# Fitting a nanobody to a chemoreceptor zinc-binding domain

Our target is a chemoreceptor zinc-binding domain-containing protein from Gammaproteobacteria: MANKAFFMLRLNDHIQYLRKMDAALKSESDFLGSTHQDCKLGKWIYGEALDEIAALQDYAKAKAIYDSMLGPHEQFHAAGHKALECKKVGNEAGAQAAMTEMHILSNTLTTKLLELDKLS

Our starting binder is this nanobody: QVQLQESGGGLVQPGGSLRLSCAASGFTLRDYLSYWVRQAPEKGLEWVSTIGRNKNKTYYKDSVKGRFTVSRDNAKNTLYLQMNSLKPEDAAQYYCAADGVSGSRAKTYRGQGTQVTVSS

The site is mostly helical, running from target Y46 to E74, with H36 and Q37 in a loop. The binder's CDR2 sits around target D51, CDR1 meets target A54 and Y59, and CDR3 reaches from target Y59 to H36.

All structures and outcomes here are computed predictions, and none is measured. Numbering is sequential along each chain, without an antibody scheme. We compare each candidate with the parent, the best design so far.

## G52L and T108D

Binder G52 in CDR2 grazes target D51, and T108 in CDR3 grazes target K63. With both mutations, predicted binding is improved, and we have a new parent. L52 rests against target D51, while D108 forms a salt bridge with target K63 despite nearby acidic D67. Either could explain the gain.

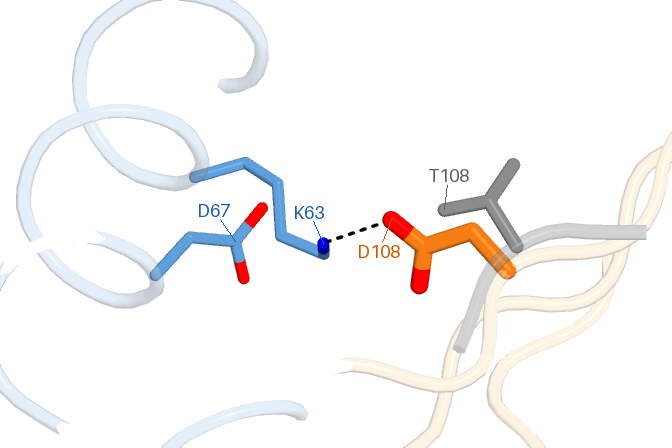
T108D beside target K63 and D67, with the old side chain gray, the new orange and target residues blue. Each close-up shows one of several predicted models, with close polar atoms joined by dashes; the discussion ignores those that don't recur across predictions.

## Y35R and G100S

Binder Y35 in CDR1 lies against target Y59, and G100 in CDR3 brushes target L50. Predicted binding is essentially unchanged, so the parent stays. Both replacements keep similar contacts, with arginine's long chain perhaps standing in for the ring.

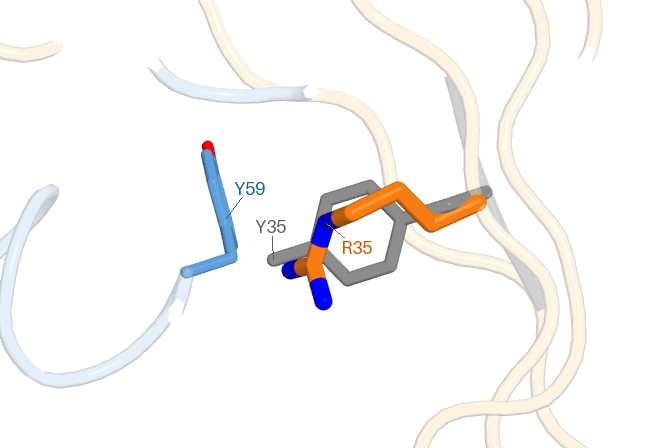
Y35R beside target Y59.

## R53V and D108W

Binder R53 in CDR2 hydrogen-bonds to the target's G47 backbone, touches its L50 and salt-bridges its D51; D108 pairs with target K63. This candidate is a poorer predicted binder. V53 keeps only a backbone hydrogen bond to target D51, and W108 finds no stable partner. Losing both salt bridges probably matters.

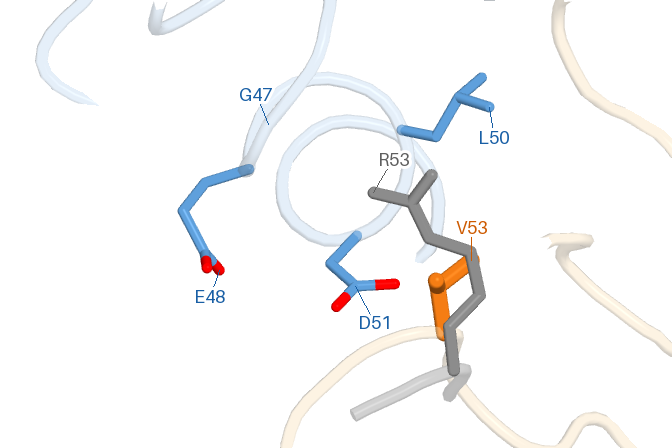
R53V with target G47, E48, L50 and D51.

## L52K and G103T

Binder L52 contacts target D51, while G103 in CDR3 skims target Q37 and Y46. The pair is predicted to be harmful. K52 hydrogen-bonds to target D51's backbone, and T103's backbone bonds to target H36 and Y46. However, binder S104 loses its bond to H36, possibly offsetting those gains.

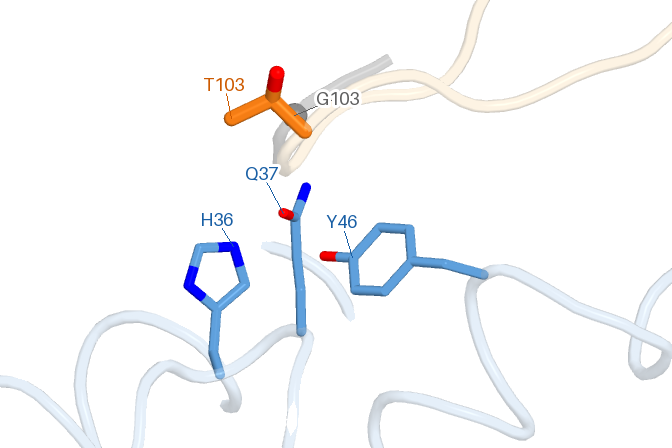
G103T with target H36, Q37 and Y46.

## R53W

Now binder R53 alone, the partner of target G47, L50 and D51, becomes tryptophan. The mutation is strongly disfavored by the calculation. No reliable binding arrangement emerges; a bulky, neutral ring presumably cannot replace a flexible cation beside aspartate.

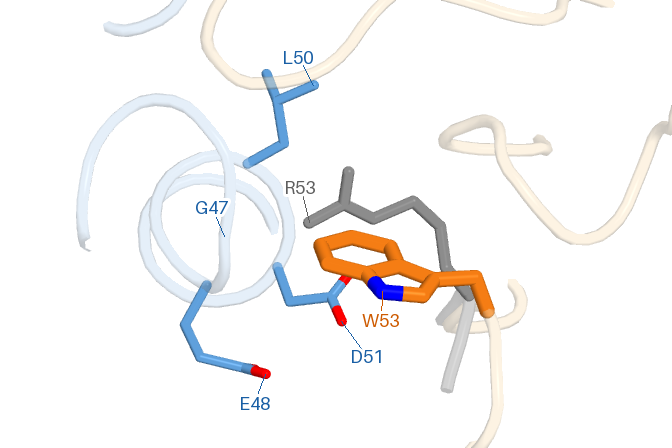
R53W overlaid on the parent's pose, with target G47, E48, L50 and D51.

## R53T and V101I

Here threonine replaces that same arginine, and isoleucine replaces CDR3's V101, which touches target Y46 and L70. Predicted binding is greatly reduced. The binder's placement is uncertain, and although the missing arginine is the likelier cause, we cannot separate the mutations.

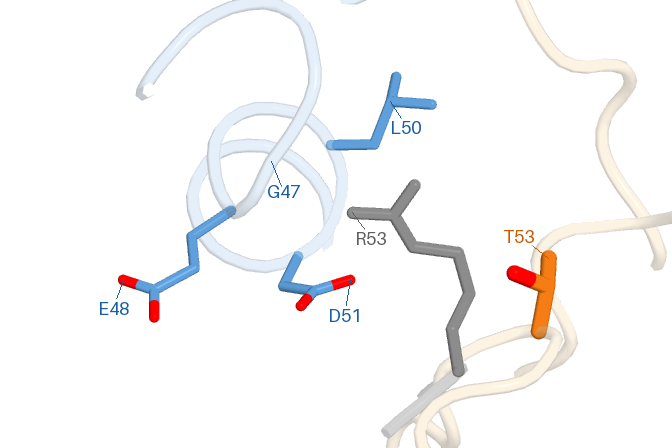
R53T with target G47, E48, L50 and D51.

## L33F

Binder L33 in CDR1 nestles against target A54 and Y59. Phenylalanine here is predicted to be highly damaging. We have no dependable complex to inspect, but the ring may be too large for this space.

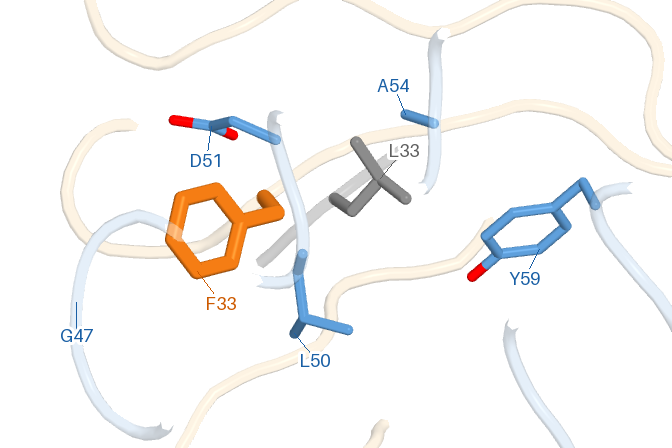
L33F amid target residues including D51, A54 and Y59.

## N54Y and D108E

Binder N54 in CDR2 only just reaches target E48 and D51, and D108 pairs with target K63. These mutations are predicted to be tolerated, without displacing the parent. Y54 leans on target E48 and bonds through its backbone to target D51, with no evident net benefit. E108 preserves the salt bridge, suggesting either acid serves.

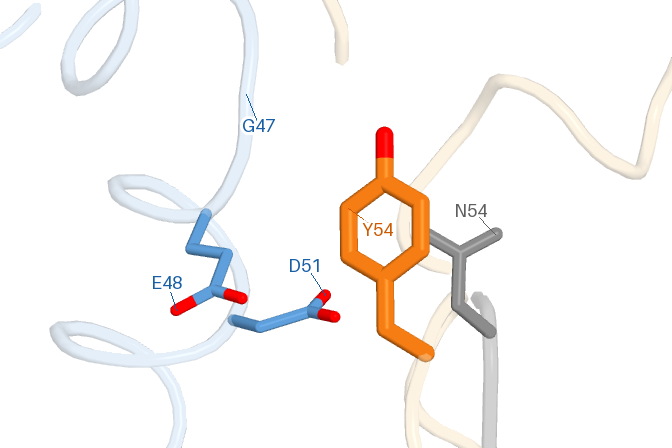
N54Y with target G47, E48 and D51.

## Y59L

The binder's own Y59, in CDR2, sits against target A55. Leucine makes a better predicted binder and is carried forward. It touches the same alanine, so the contacts do not explain the gain.

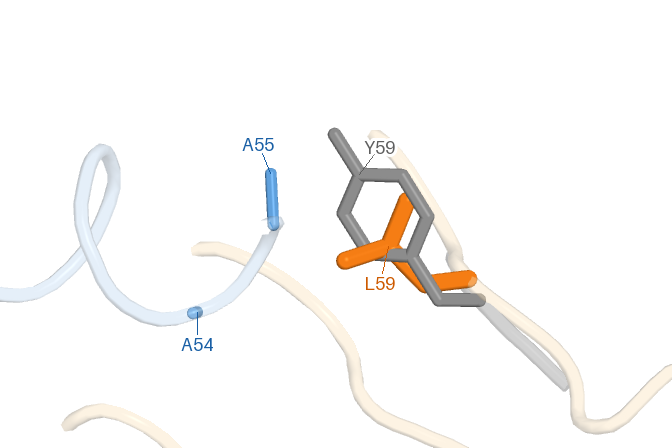
Binder Y59L beside target A54 and A55.

## L52H and G103Y

We return to binder L52, against target D51, and G103, at the edge of target Q37 and Y46. This candidate is a much poorer predicted binder. H52 bonds to target D51's backbone, and Y103's backbone to target H36 and Y46. Yet binder R53 loses packing with target D51, and V101 with target Y66, suggesting that neighbors are disturbed.

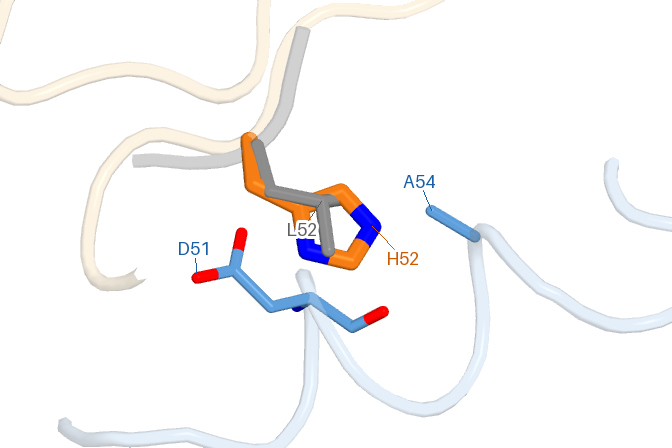
L52H beside target D51 and A54.

## L33F and S104T

Binder L33 meets target A54 and Y59, while S104 in CDR3 hydrogen-bonds to target H36 and E74. Predicted binding is sharply reduced, with no trustworthy docking geometry. L33F did similar damage alone, so we learn little about threonine.

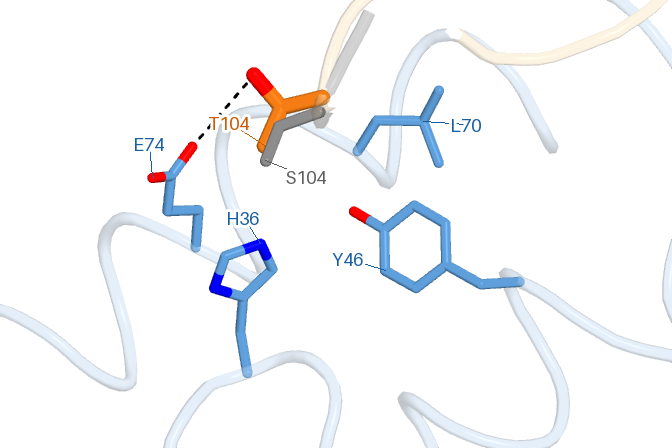
S104T with target H36, Y46, L70 and E74.

## N54F and K107Q

Binder N54 now hydrogen-bonds to target E48, and K107 in CDR3 has no lasting target contact. The pair is predicted to be advantageous, and both join the parent. F54 spreads over target G47, E48 and D51, its backbone bonding to D51, while Q107 stays unengaged. The ring's packing is a plausible cause, though removing lysine's charge may contribute.

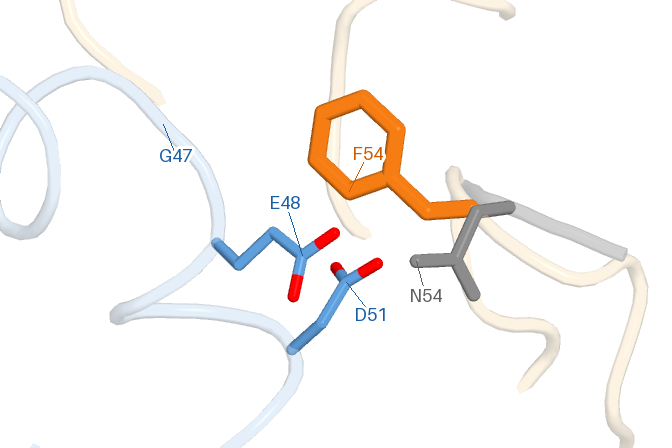
N54F with target G47, E48 and D51.

## V101L and A106V

In CDR3, V101 touches target Y46 and Y66, and A106 touches target D67. Enlarging both is predicted to be harmless, but the parent stands. L101 retains only target Y46, and V106 still meets target D67, so the added bulk seems to buy little.

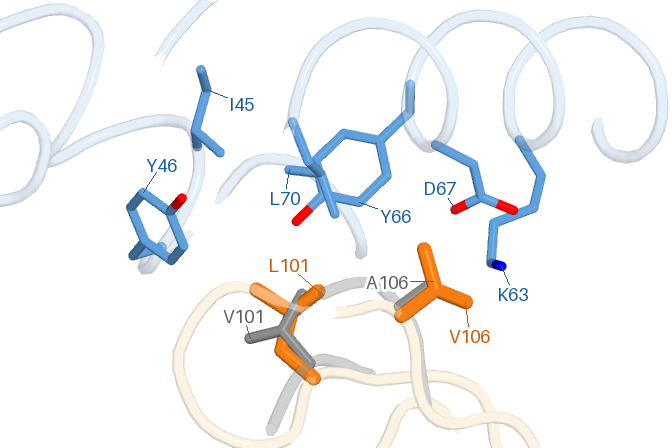
V101L and A106V amid target residues including Y46, Y66 and D67.

## V101F

Next, binder V101 alone, against target Y46 and Y66, becomes phenylalanine. Predicted binding is about unchanged, and valine stays. The ring also reaches target L50 and L70, but contacts lost elsewhere, with target A54 and D67, may cancel the benefit.

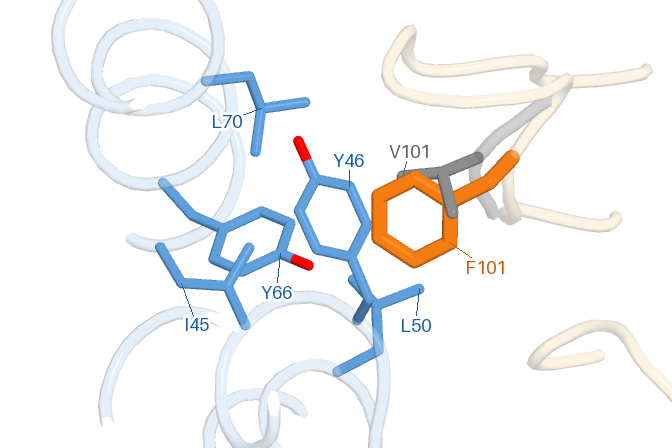
V101F with target I45, Y46, L50, Y66 and L70.

## R53H and D108Y

Binder R53 and D108 form salt bridges with target D51 and K63, respectively. The calculation strongly disfavors this candidate. H53 still hydrogen-bonds to target D51, but Y108 makes no stable contact. Binder D99 picks up target K63, apparently too little compensation for losing both original bridges.

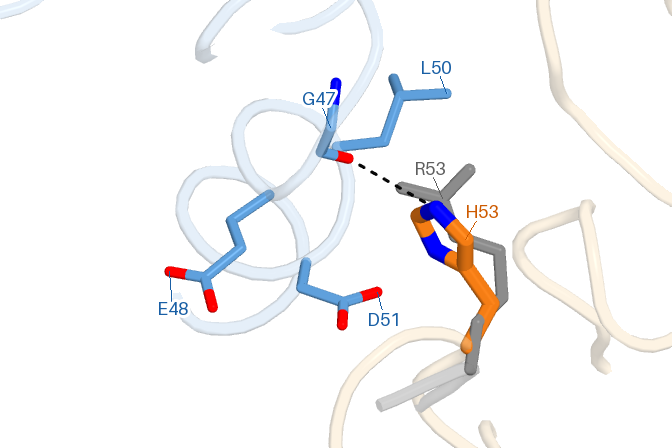
R53H with target G47, E48, L50 and D51.

## Y35N and F54M

Binder Y35 rests on target Y59, and F54 covers target G47, E48 and D51. Together, these mutations are predicted to be very harmful. N35 loses its contact, and M54's packing shrinks to target E48, though its backbone bond survives. Either ring's loss could be responsible.

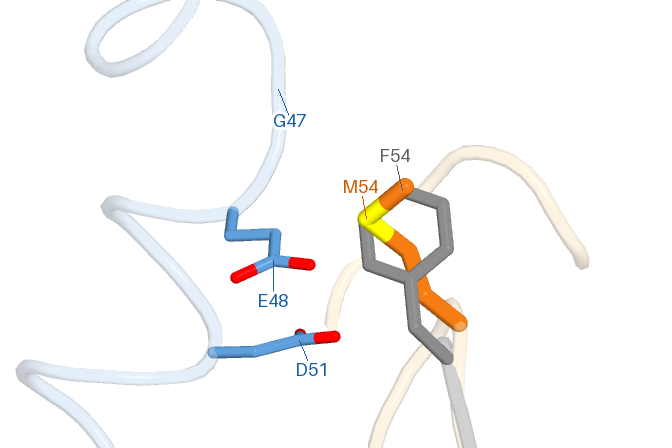
F54M with target G47, E48 and D51.

## G103S and A106R

Binder G103 brushes target Q37 and Y46, and A106 contacts target D67. Predicted binding is reduced. S103 hardly engages, while R106 gains a salt bridge with target D67 but approaches the target's positive K63. Repulsion may be the cost, or the loss of binder V101's contact with target Y66.

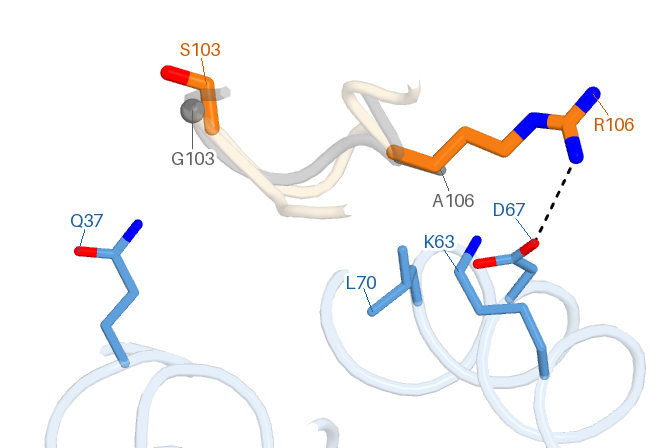
A106R and G103S with target Q37, K63, D67 and L70.

## Y35R and R53S

Binder Y35 touches target Y59, and R53 holds target G47 and D51. We get a far poorer predicted binder, which cannot be placed with confidence. Since Y35R was tolerated in an earlier pair, suspicion falls on R53S.

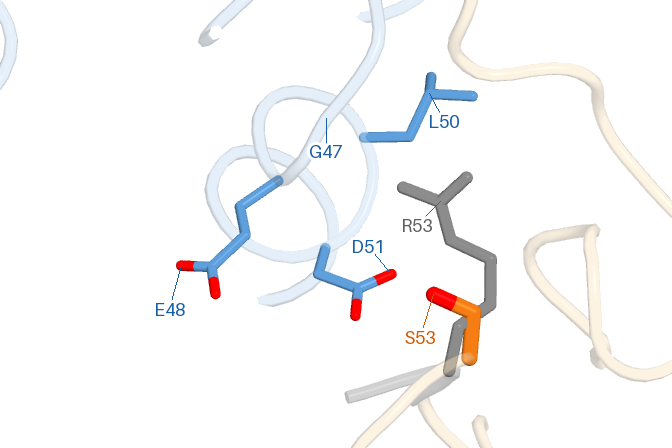
R53S overlaid on the parent's pose, with target G47, E48, L50 and D51.

## What this target wants

Our best design carries G52L, N54F, Y59L, K107Q and T108D, and is a far better predicted binder than the start, with a confidently modelled interface: QVQLQESGGGLVQPGGSLRLSCAASGFTLRDYLSYWVRQAPEKGLEWVSTILRFKNKTLYKDSVKGRFTVSRDNAKNTLYLQMNSLKPEDAAQYYCAADGVSGSRAQDYRGQGTQVTVSS

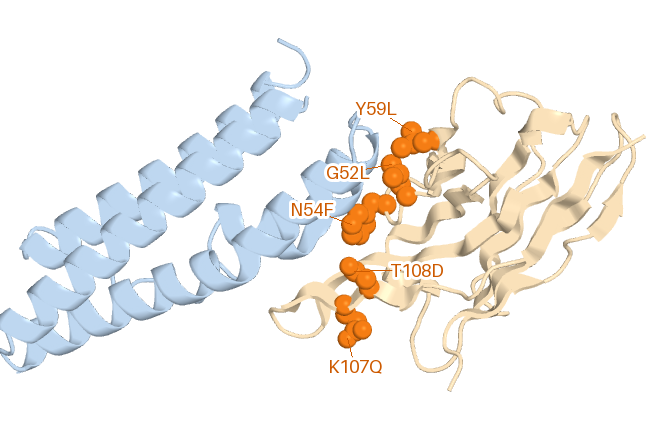
The final complex, target pale blue and binder pale orange, with side chains changed from the start as orange spheres.

The predictions favor arginine at binder position 53, paired with target D51; every candidate replacing it fares worse. Around it, they favor nonpolar packing from binder L52 and F54, although each arrived with another mutation. Leucine is preferred to the aromatic alternative tried at binder positions 33 and 59, near target A54. Binder position 35 seems to need enough length to reach target Y59.

In CDR3, the predictions favor an acid at 108 facing target K63, again on evidence from paired mutations. Position 101 accepts several hydrophobic side chains against target Y46. Binder D99 and S104 supply hydrogen bonds to target Y59 and H36, though neither is tested alone.

The predictions argue against removing R53, putting phenylalanine at 33, or giving up the rings at 35 and 54 together. They also suggest caution with binder G103, whose replacements appear only in disfavored pairs. On this surface, an added hydrogen bond or salt bridge need not improve predicted binding when existing contacts give way.